Designing a minibinder against a nucleotidyltransferase family protein from Paenibacillus alginolyticus

Target sequence: MIMPKLIEAKSVKCSTIRSLNQSEISAIHDLYPLIVREFGPIEIILFGSKARGDHTEYSDVDLLIFTSAKDNWTNLSKLSSITFDVNIKYGTGLSCKIANVSQWEDPDYFTLPFPKNVREAAINIVL

Starting binder sequence: MSLEDKIREIREKLENSKSAEDLKNTFRSIFKKIKKSGEDEESYLLEQSAQSIFIEILKEIKKQ

The predicted pose of the binder on its target:
Amino acid sequence: MIMPKLIEAKSVKCSTIRSLNQSEISAIHDLYPLIVREFGPIEIILFGSKARGDHTEYSDVDLLIFTSAKDNWTNLSKLSSITFDVNIKYGTGLSCKIANVSQWEDPDYFTLPFPKNVREAAINIVL
Amino acid sequence: MSLEDKIREIREKLENSKSAEDLKNTFRSIFKKIKKSGEDEESYLLEQSAQSIFIEILKEIKKQ
């Protein structure tokens, strides 16, 4: 399993993340096993405004799903379906992206603006 | 029909919803239709757009 060392993110228990409300916490707890069933072992990284602390009440929950699964249309569609089911159930705005571990290990990729911005404020969610 | 036209049609259907429950049922129907059309780039973009519109409208309903 690829290690969090590629993203040096503080590990925080999901229930203690101040930027997340109870519905969002519950949604992430429900989301995790569904994604593991589909894609195998994962790491969930919170990024974006809720990781930076500059969010509003209406901000989405930006989640990066580290996995060995390829970032292709089939897998993105499966992730989208899982995310939607959870969002409907809890009334939340989870926004999930696949982070293929091999891609994020590539120096030509992880130096780009998006991976760099993720690393600057990312929180590794521990359930 | 263009991708933009399809997205506009989805928004119109969701905006016509009269309750959170109606919105959820309408969205489930739309999402199911998109899945039947395939697992390609257009389908993914429609799914993401539909999901974004759904969340936007749901938040507006919660404000009221």

All structures and binding outcomes described here are computed predictions, and none was measured in an assay.

Step 1. Upon Glu9→Ile, the complex with the target was predicted to form about as readily as before. The change replaced an acidic side chain in the binder's first helix with a hydrophobic one. Neither version could be placed reliably on the target, and the starting sequence remained the working design.

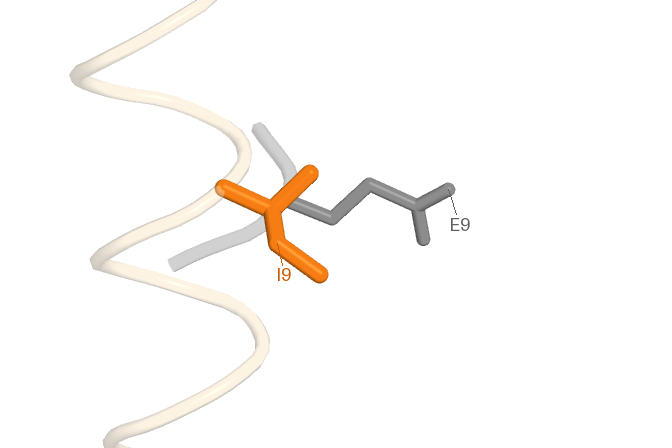
Glu9→Ile has no target residue near enough to draw; in the close-ups the old side chain is gray, the new one orange and target residues blue. Here and below, any dashes link polar atoms that lie close in one sampled model; some don't hold up in repeat predictions, and the text doesn't count them.

Step 2. Judged against the working design, the Ala50→Val variant's modelled hold on the target was neither firmer nor looser. The slightly larger side chain in the third helix left the binding position unresolved, and the change was not kept.

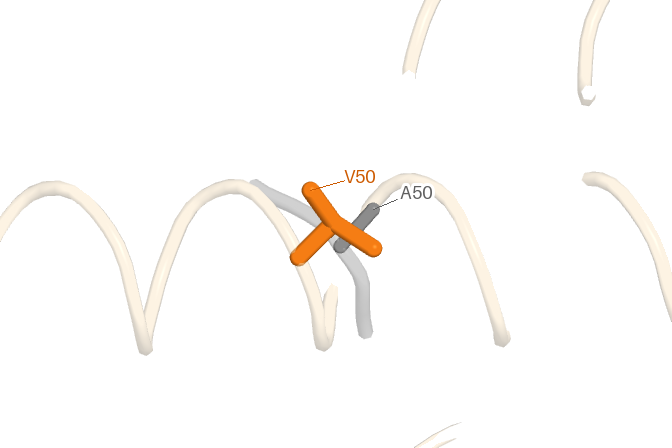
Ala50→Val is shown, with no target residue within drawing range.

Step 3. The Tyr44→Ile + Lys59→Val + Lys63→Leu variant was expected to bind less tightly than the working design. It exchanged an aromatic ring and two positive charges on the third helix for aliphatic groups. The added hydrophobicity produced no dependable binding position, and the variant was dropped.

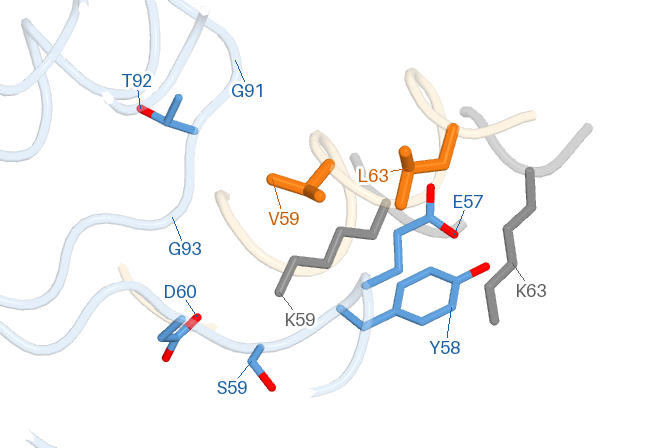
Lys59→Val + Lys63→Leu are shown with target residues Glu57 to Asp60 and Gly91 to Gly93.

Step 4. When Lys24→Arg + Tyr44→Ile + Lys63→Glu was introduced, predicted binding declined. The second helix kept its positive charge at position 24, while the charge near the binder's C-terminus was reversed. No trustworthy contacts were available to explain the decline, and the changes were discarded.

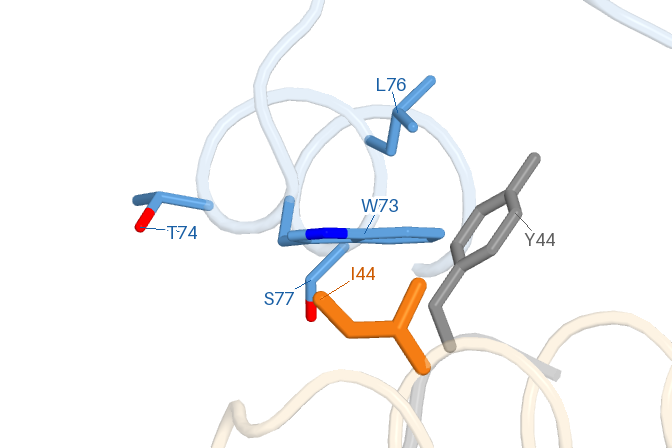
Tyr44→Ile is shown with target Trp73, Thr74, Leu76 and Ser77.

Step 5. With Glu41→Trp + Tyr44→Val, the complex was predicted to form less readily. The start of the third helix gained one aromatic side chain and lost another, and the binder's placement stayed uncertain. Every variant lacking Tyr44 had so far fared worse, though always alongside other changes. The working design stood.

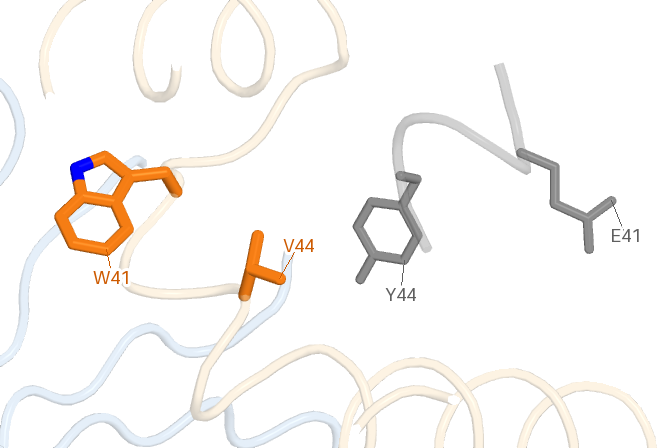
Tyr44→Val + Glu41→Trp are shown with the old binder laid onto the new pose and no target residue near enough to draw.

Step 6. The Arg28→Ser + Lys35→Asn + Glu39→Thr variant had a looser modelled hold than the working design. Three charged residues in the second helix and the following loop became smaller and neutral. The binder still found no definite site, so the loss had no visible cause, and the set was rejected.

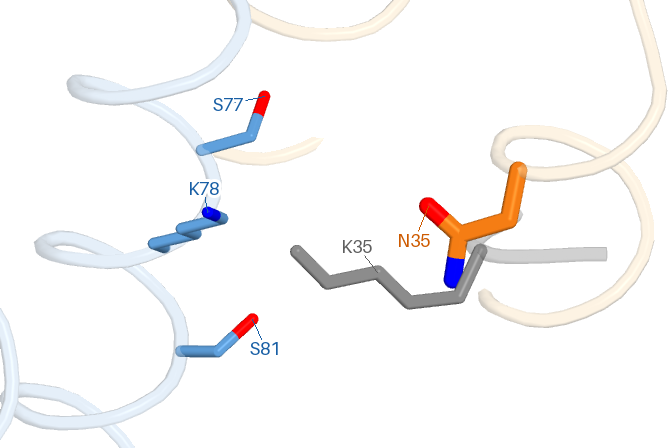
Lys35→Asn is shown with target Ser77, Lys78 and Ser81.

Step 7. The Arg28→Tyr variant was expected to bind less tightly than the working design. As a single change, it showed that an aromatic ring served this second-helix position less well than arginine, although the model was too uncertain to say why. Arg28 stayed.

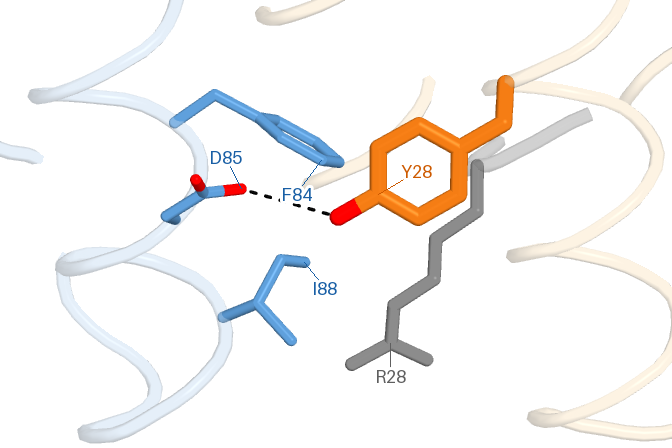
Arg28→Tyr is shown with target Phe84, Asp85 and Ile88.

Step 8. When Arg28→Ile + Gln51→Tyr went into the working design, predicted binding fell. Flexible polar side chains on the second and third helices gave way to more hydrophobic ones, again without a reliable fit to the target. Neither change could be singled out, and neither was retained.

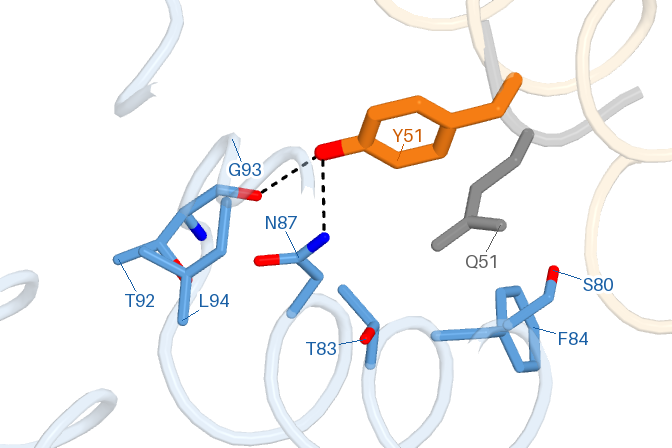
Gln51→Tyr is shown with target Ser80, Thr83, Phe84 and Asn87.

Step 9. Upon Lys24→Ser + Asp40→Gln + Tyr44→Phe, the modelled complex formed less readily. The binder lost a positive charge in the second helix, a negative charge in the loop after it, and the hydroxyl of Tyr44. Its orientation remained undefined, leaving the result unexplained, and the starting sequence continued as the working design.

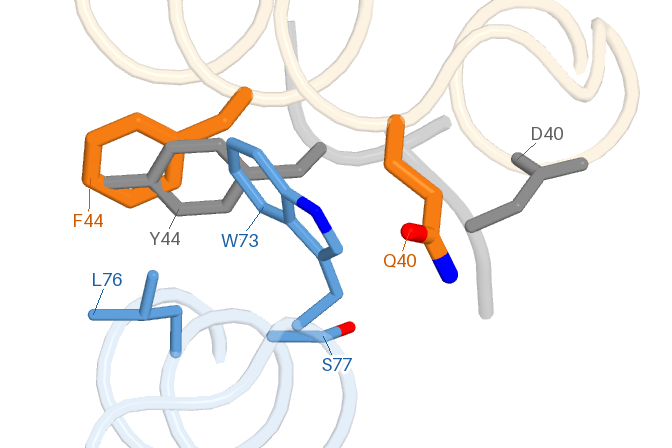
Tyr44→Phe + Asp40→Gln are shown with target Trp73, Leu76 and Ser77.

Step 10. Judged against the working design, the Ser19→Thr + Phe27→Ala + Arg28→Thr variant's predicted hold was firmer. The binder now took up a definite position. Its Ala27 rested on the target's Phe84, its Thr28 grazed the target's Phe84 and Ile88, and its Thr19, in the loop before the second helix, made no consistent contact. Trimming two bulky neighbors may have made room for the target's aromatic ring, although no variant separated the three changes. All were carried into the new working design.

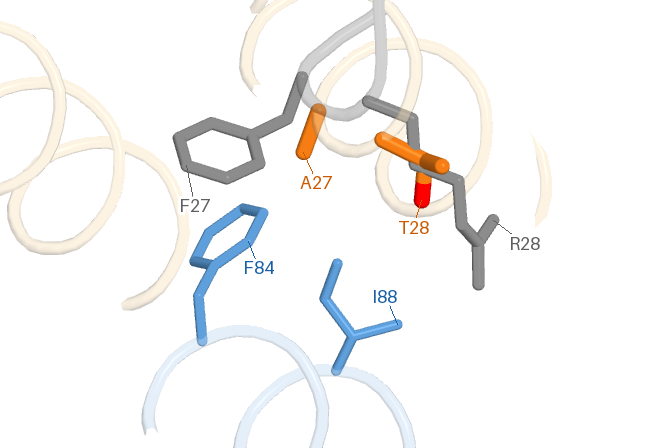
Phe27→Ala + Arg28→Thr are shown with target Phe84 and Ile88.

Step 11. The Ala27→Val + Lys35→Arg + Lys63→Glu variant was expected to bind less tightly than the working design, and the defined binding position disappeared. Before the changes, binder Ala27 had lain against target Phe84, binder Lys35 had hydrogen-bonded to target Ser77 and Ser81, and binder Lys63 had leaned on target Tyr58. Valine might have crowded the ring, arginine might have fitted the serines poorly, or glutamate might have been repelled by the target's Glu57. The variant was set aside.

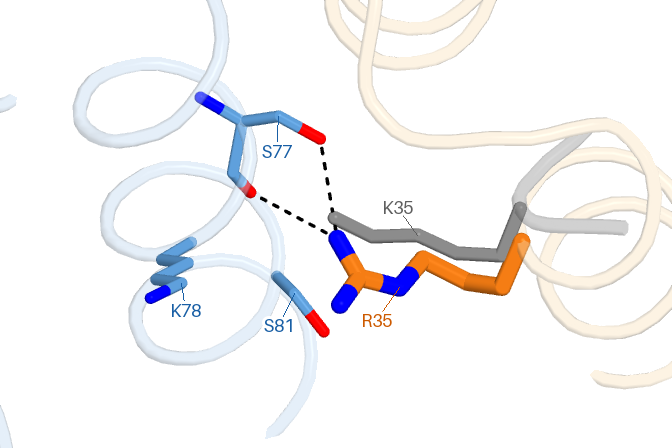
Lys35→Arg is shown with target Ser77, Lys78 and Ser81.

Step 12. When Glu39→Pro was introduced, predicted binding improved. In the loop between the second and third helices, the glutamate had lain against the target's Thr74 and Ser77, whereas proline lay against Trp73 and Thr74. Proline's compact, nonpolar ring suits an aromatic neighbor and restricts the backbone, and either property could have helped. Elsewhere, binder Lys24 gained a hydrogen bond to the backbone of target Ile88, while binder Tyr44 lost its packing on target Ser80. Pro39 joined the working design.

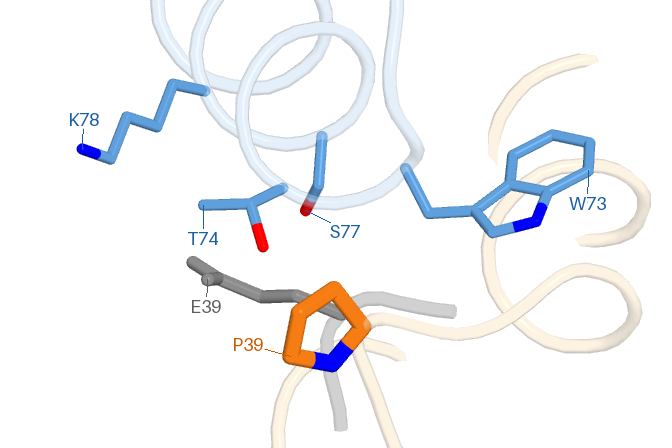
Glu39→Pro is shown with target Trp73, Thr74, Ser77 and Lys78.

Step 13. With Thr28→Val + Glu47→Tyr + Phe54→Ile, the complex was predicted to form far less readily. On the third helix, Glu47 had hydrogen-bonded to the target's Ser80, and tyrosine instead pressed against Ser77, Ser80 and Ser81. Binder Ile54 touched target Phe84 as well as Ile88, which Phe54 had already reached, while Val28 lost the threonine's light contact with both. Binder Lys24 and Lys35 also lost their hydrogen bonds to target Ile88 and Ser77, respectively. A large ring among the serines may have displaced their polar partners. None of the changes was kept.

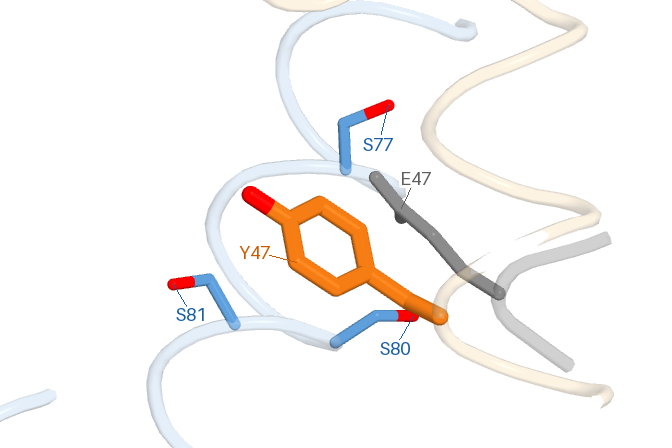
Glu47→Tyr is shown with target Ser77, Ser80 and Ser81.

Step 14. The Lys35→Met + Gln48→Tyr variant's modelled hold was much looser than the working design's, and it no longer settled in one place. Methionine resembles lysine in length but lacks the amino group that had bonded to the target's Ser77 and Ser81. Binder Gln48, on the third helix, had only brushed target Ser80. Losing the lysine's hydrogen bonds seemed the likelier cause, though a clash from tyrosine could not be excluded. Both changes were rejected.

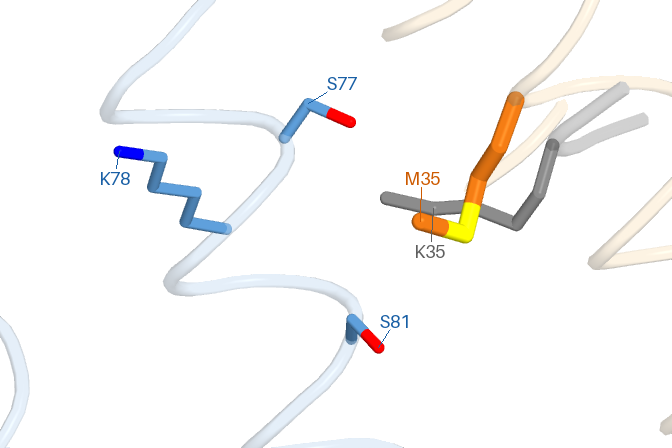
Lys35→Met is shown with target Ser77, Lys78 and Ser81.

Step 15. The Pro39→Tyr + Tyr44→Ile + Glu47→Gln variant was expected to bind far less tightly than the working design. Binder Tyr39 lay on target Ser77, giving up proline's contact with Trp73 and Thr74. Binder Ile44 kept the tyrosine's contacts with target Trp73 and Leu76 and added Ser77, and binder Gln47 still hydrogen-bonded to target Ser80. As in step 13, the bonds from binder Lys24 to target Ile88 and from binder Lys35 to target Ser77 vanished, suggesting that crowding around Ser77 had shifted the second helix. The working design was unchanged.

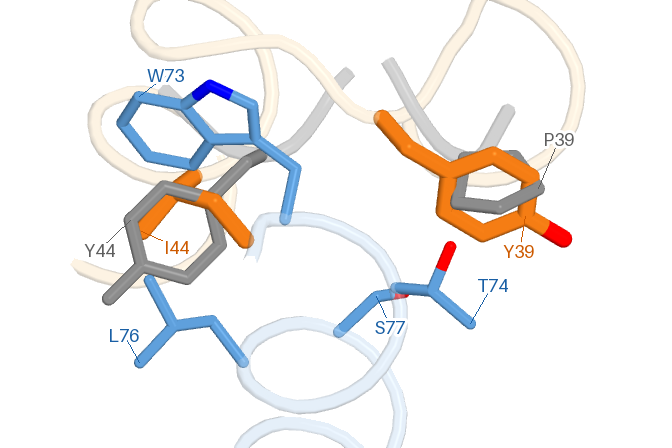
Tyr44→Ile + Pro39→Tyr are shown with target Trp73, Thr74, Leu76 and Ser77.

Step 16. When Asp40→Ser + Ala50→Val was introduced, predicted binding improved greatly. The local differences were small: Ser40 in the loop skimmed the target's Trp73, as aspartate had, and Val50 just reached the target's Phe84, where alanine had made no lasting contact. Elsewhere, binder Thr28, Pro39 and Phe54 gained packing on target Phe84, Ser77 and Gly91, respectively, while binder Lys59 lost a hydrogen bond to the backbone of target Tyr58. The binder seemed to sit more snugly overall. Ala50→Val had been neutral in step 2, but in a binder with no settled position, so the credit could not be divided. Both changes entered the working design.

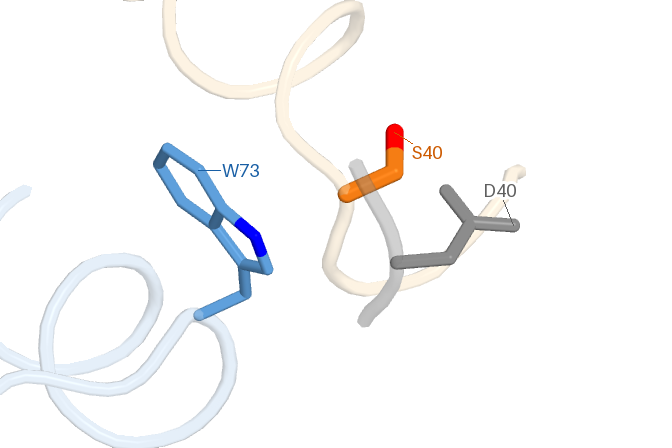
Asp40→Ser is shown with target Trp73.

Step 17. Upon Thr28→Val, the modelled complex formed about as readily. Valine, similar in shape to threonine, kept the contact with the target's Phe84 and added Ile88, which suggested that the hydroxyl was dispensable. The result also pointed to Glu47→Tyr or Phe54→Ile as the trouble in step 13, although the working design had changed since then. Thr28 was retained.

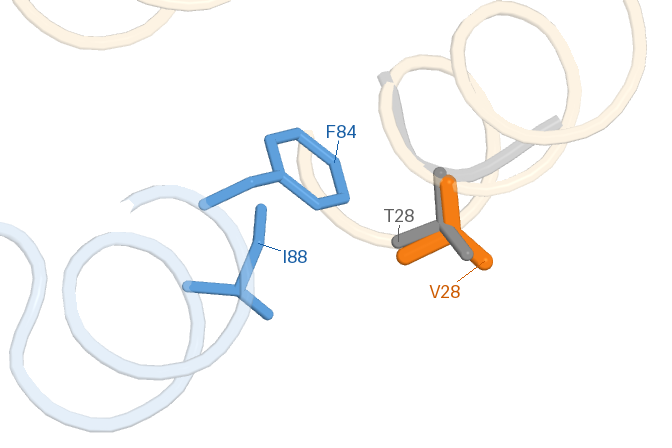
Thr28→Val is shown with target Phe84 and Ile88.

Step 18. Judged against the working design, the Lys24→Arg + Ala27→Ile + Leu58→Val variant's predicted hold was far looser. Binder Arg24 only grazed target Ile88, without lysine's hydrogen bond to its backbone, and the shorter Val58 on the third helix scarcely reached target Gly91, which leucine had covered. Binder Ile27 still met target Phe84, but binder Thr28, Phe31 and Pro39 lost packing on target Phe84, Ser80 and Ser77, respectively, as if the larger residue had propped the second helix away. Binder Lys35 gained packing on target Ser81, and binder Lys59 gained a backbone hydrogen bond to target Tyr58 and a salt bridge with Asp60, but these did not compensate. The changes were discarded.

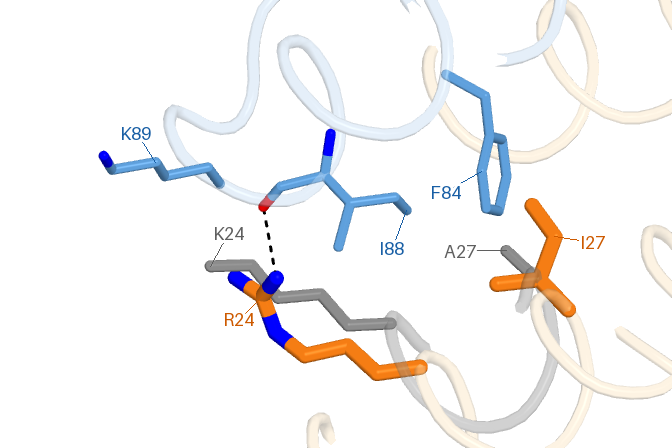
Lys24→Arg + Ala27→Ile are shown with target Phe84, Ile88 and Lys89.

Step 19. The Ala27→Glu + Tyr44→Glu + Gln48→Leu variant was expected to bind much less tightly than the working design, and it docked differently. Binder Glu27 left target Phe84 for a hydrogen bond to Ser80. Binder Glu44 abandoned target Trp73 and Leu76, forming a salt bridge with Lys97, a hydrogen bond to Tyr109 and a contact with Phe114, but also approaching the like-charged Asp71. Binder Leu48 lay on target Phe47 and Lys97, whereas glutamine had brushed Ser80 and Ser95. Placing charges against two hydrophobic patches probably disfavored the earlier arrangement. The variant was not adopted.

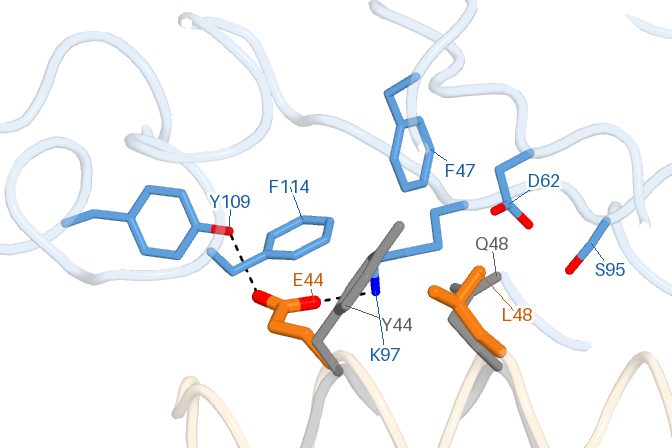
Tyr44→Glu + Gln48→Leu are shown, with the old binder laid onto the new pose, among target Phe47, Lys97, Tyr109 and Phe114.

The best design overall came from step 16 and carried Ser19→Thr + Phe27→Ala + Arg28→Thr + Glu39→Pro + Asp40→Ser + Ala50→Val. It was predicted to bind far better than the starting sequence, through a confidently modelled interface.

Final binder sequence: MSLEDKIREIREKLENSKTAEDLKNTATSIFKKIKKSGPSEESYLLEQSVQSIFIEILKEIKKQ

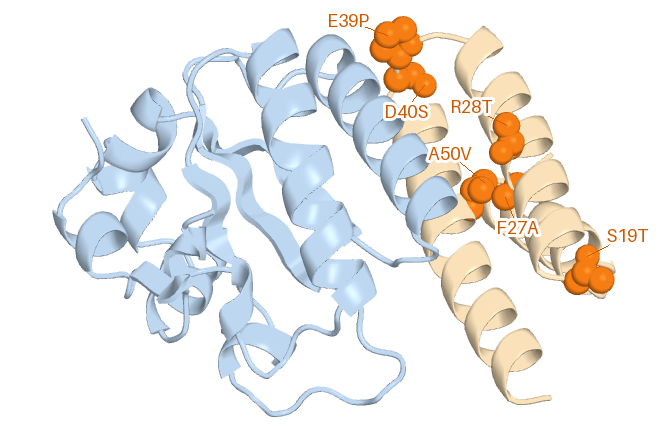
The whole final complex is shown with the target pale blue, the binder pale orange and the side chains that differ from the start as orange spheres.

The predictions favored a binder whose second and third helices lay along the target's helical stretch from Trp73 to Ile88. Around target Phe84, they favored small side chains: alanine at binder position 27 and threonine or valine at 28, with Phe31 and Gln51 also against the ring. At target Trp73, they favored Pro39 in the loop, the only gain traced to a single change, supported by binder Glu41 and Tyr44. Ser40 and Val50 were favored as a pair.

The target's polar groups were best served by hydrogen-bonding partners. Binder Lys35 met target Ser77 and Ser81, binder Glu47 met Ser80, binder Gln51 met Ser80, Asn87 and the Phe84 backbone, and binder Lys24 met the Ile88 backbone. Farther along, the hydrophobic binder residues Phe54, Ile55 and Leu58 covered target Ile88 and the Gly91 to Gly93 loop, while binder Lys59 and Lys63 engaged target Glu57 and Tyr58.

The predictions disfavored variants that put bulk or charge at binder position 27, placed tyrosine at 39 or 47 beside the target's serines, or replaced Lys24, Lys35, Tyr44 or Lys63. Those cautions came from combined changes, so the blame on any one residue remained an inference. Overall, the models favored a close fit around target Phe84 and Trp73 with the surrounding hydrogen bonds intact, and new contacts made at the expense of those bonds did not pay.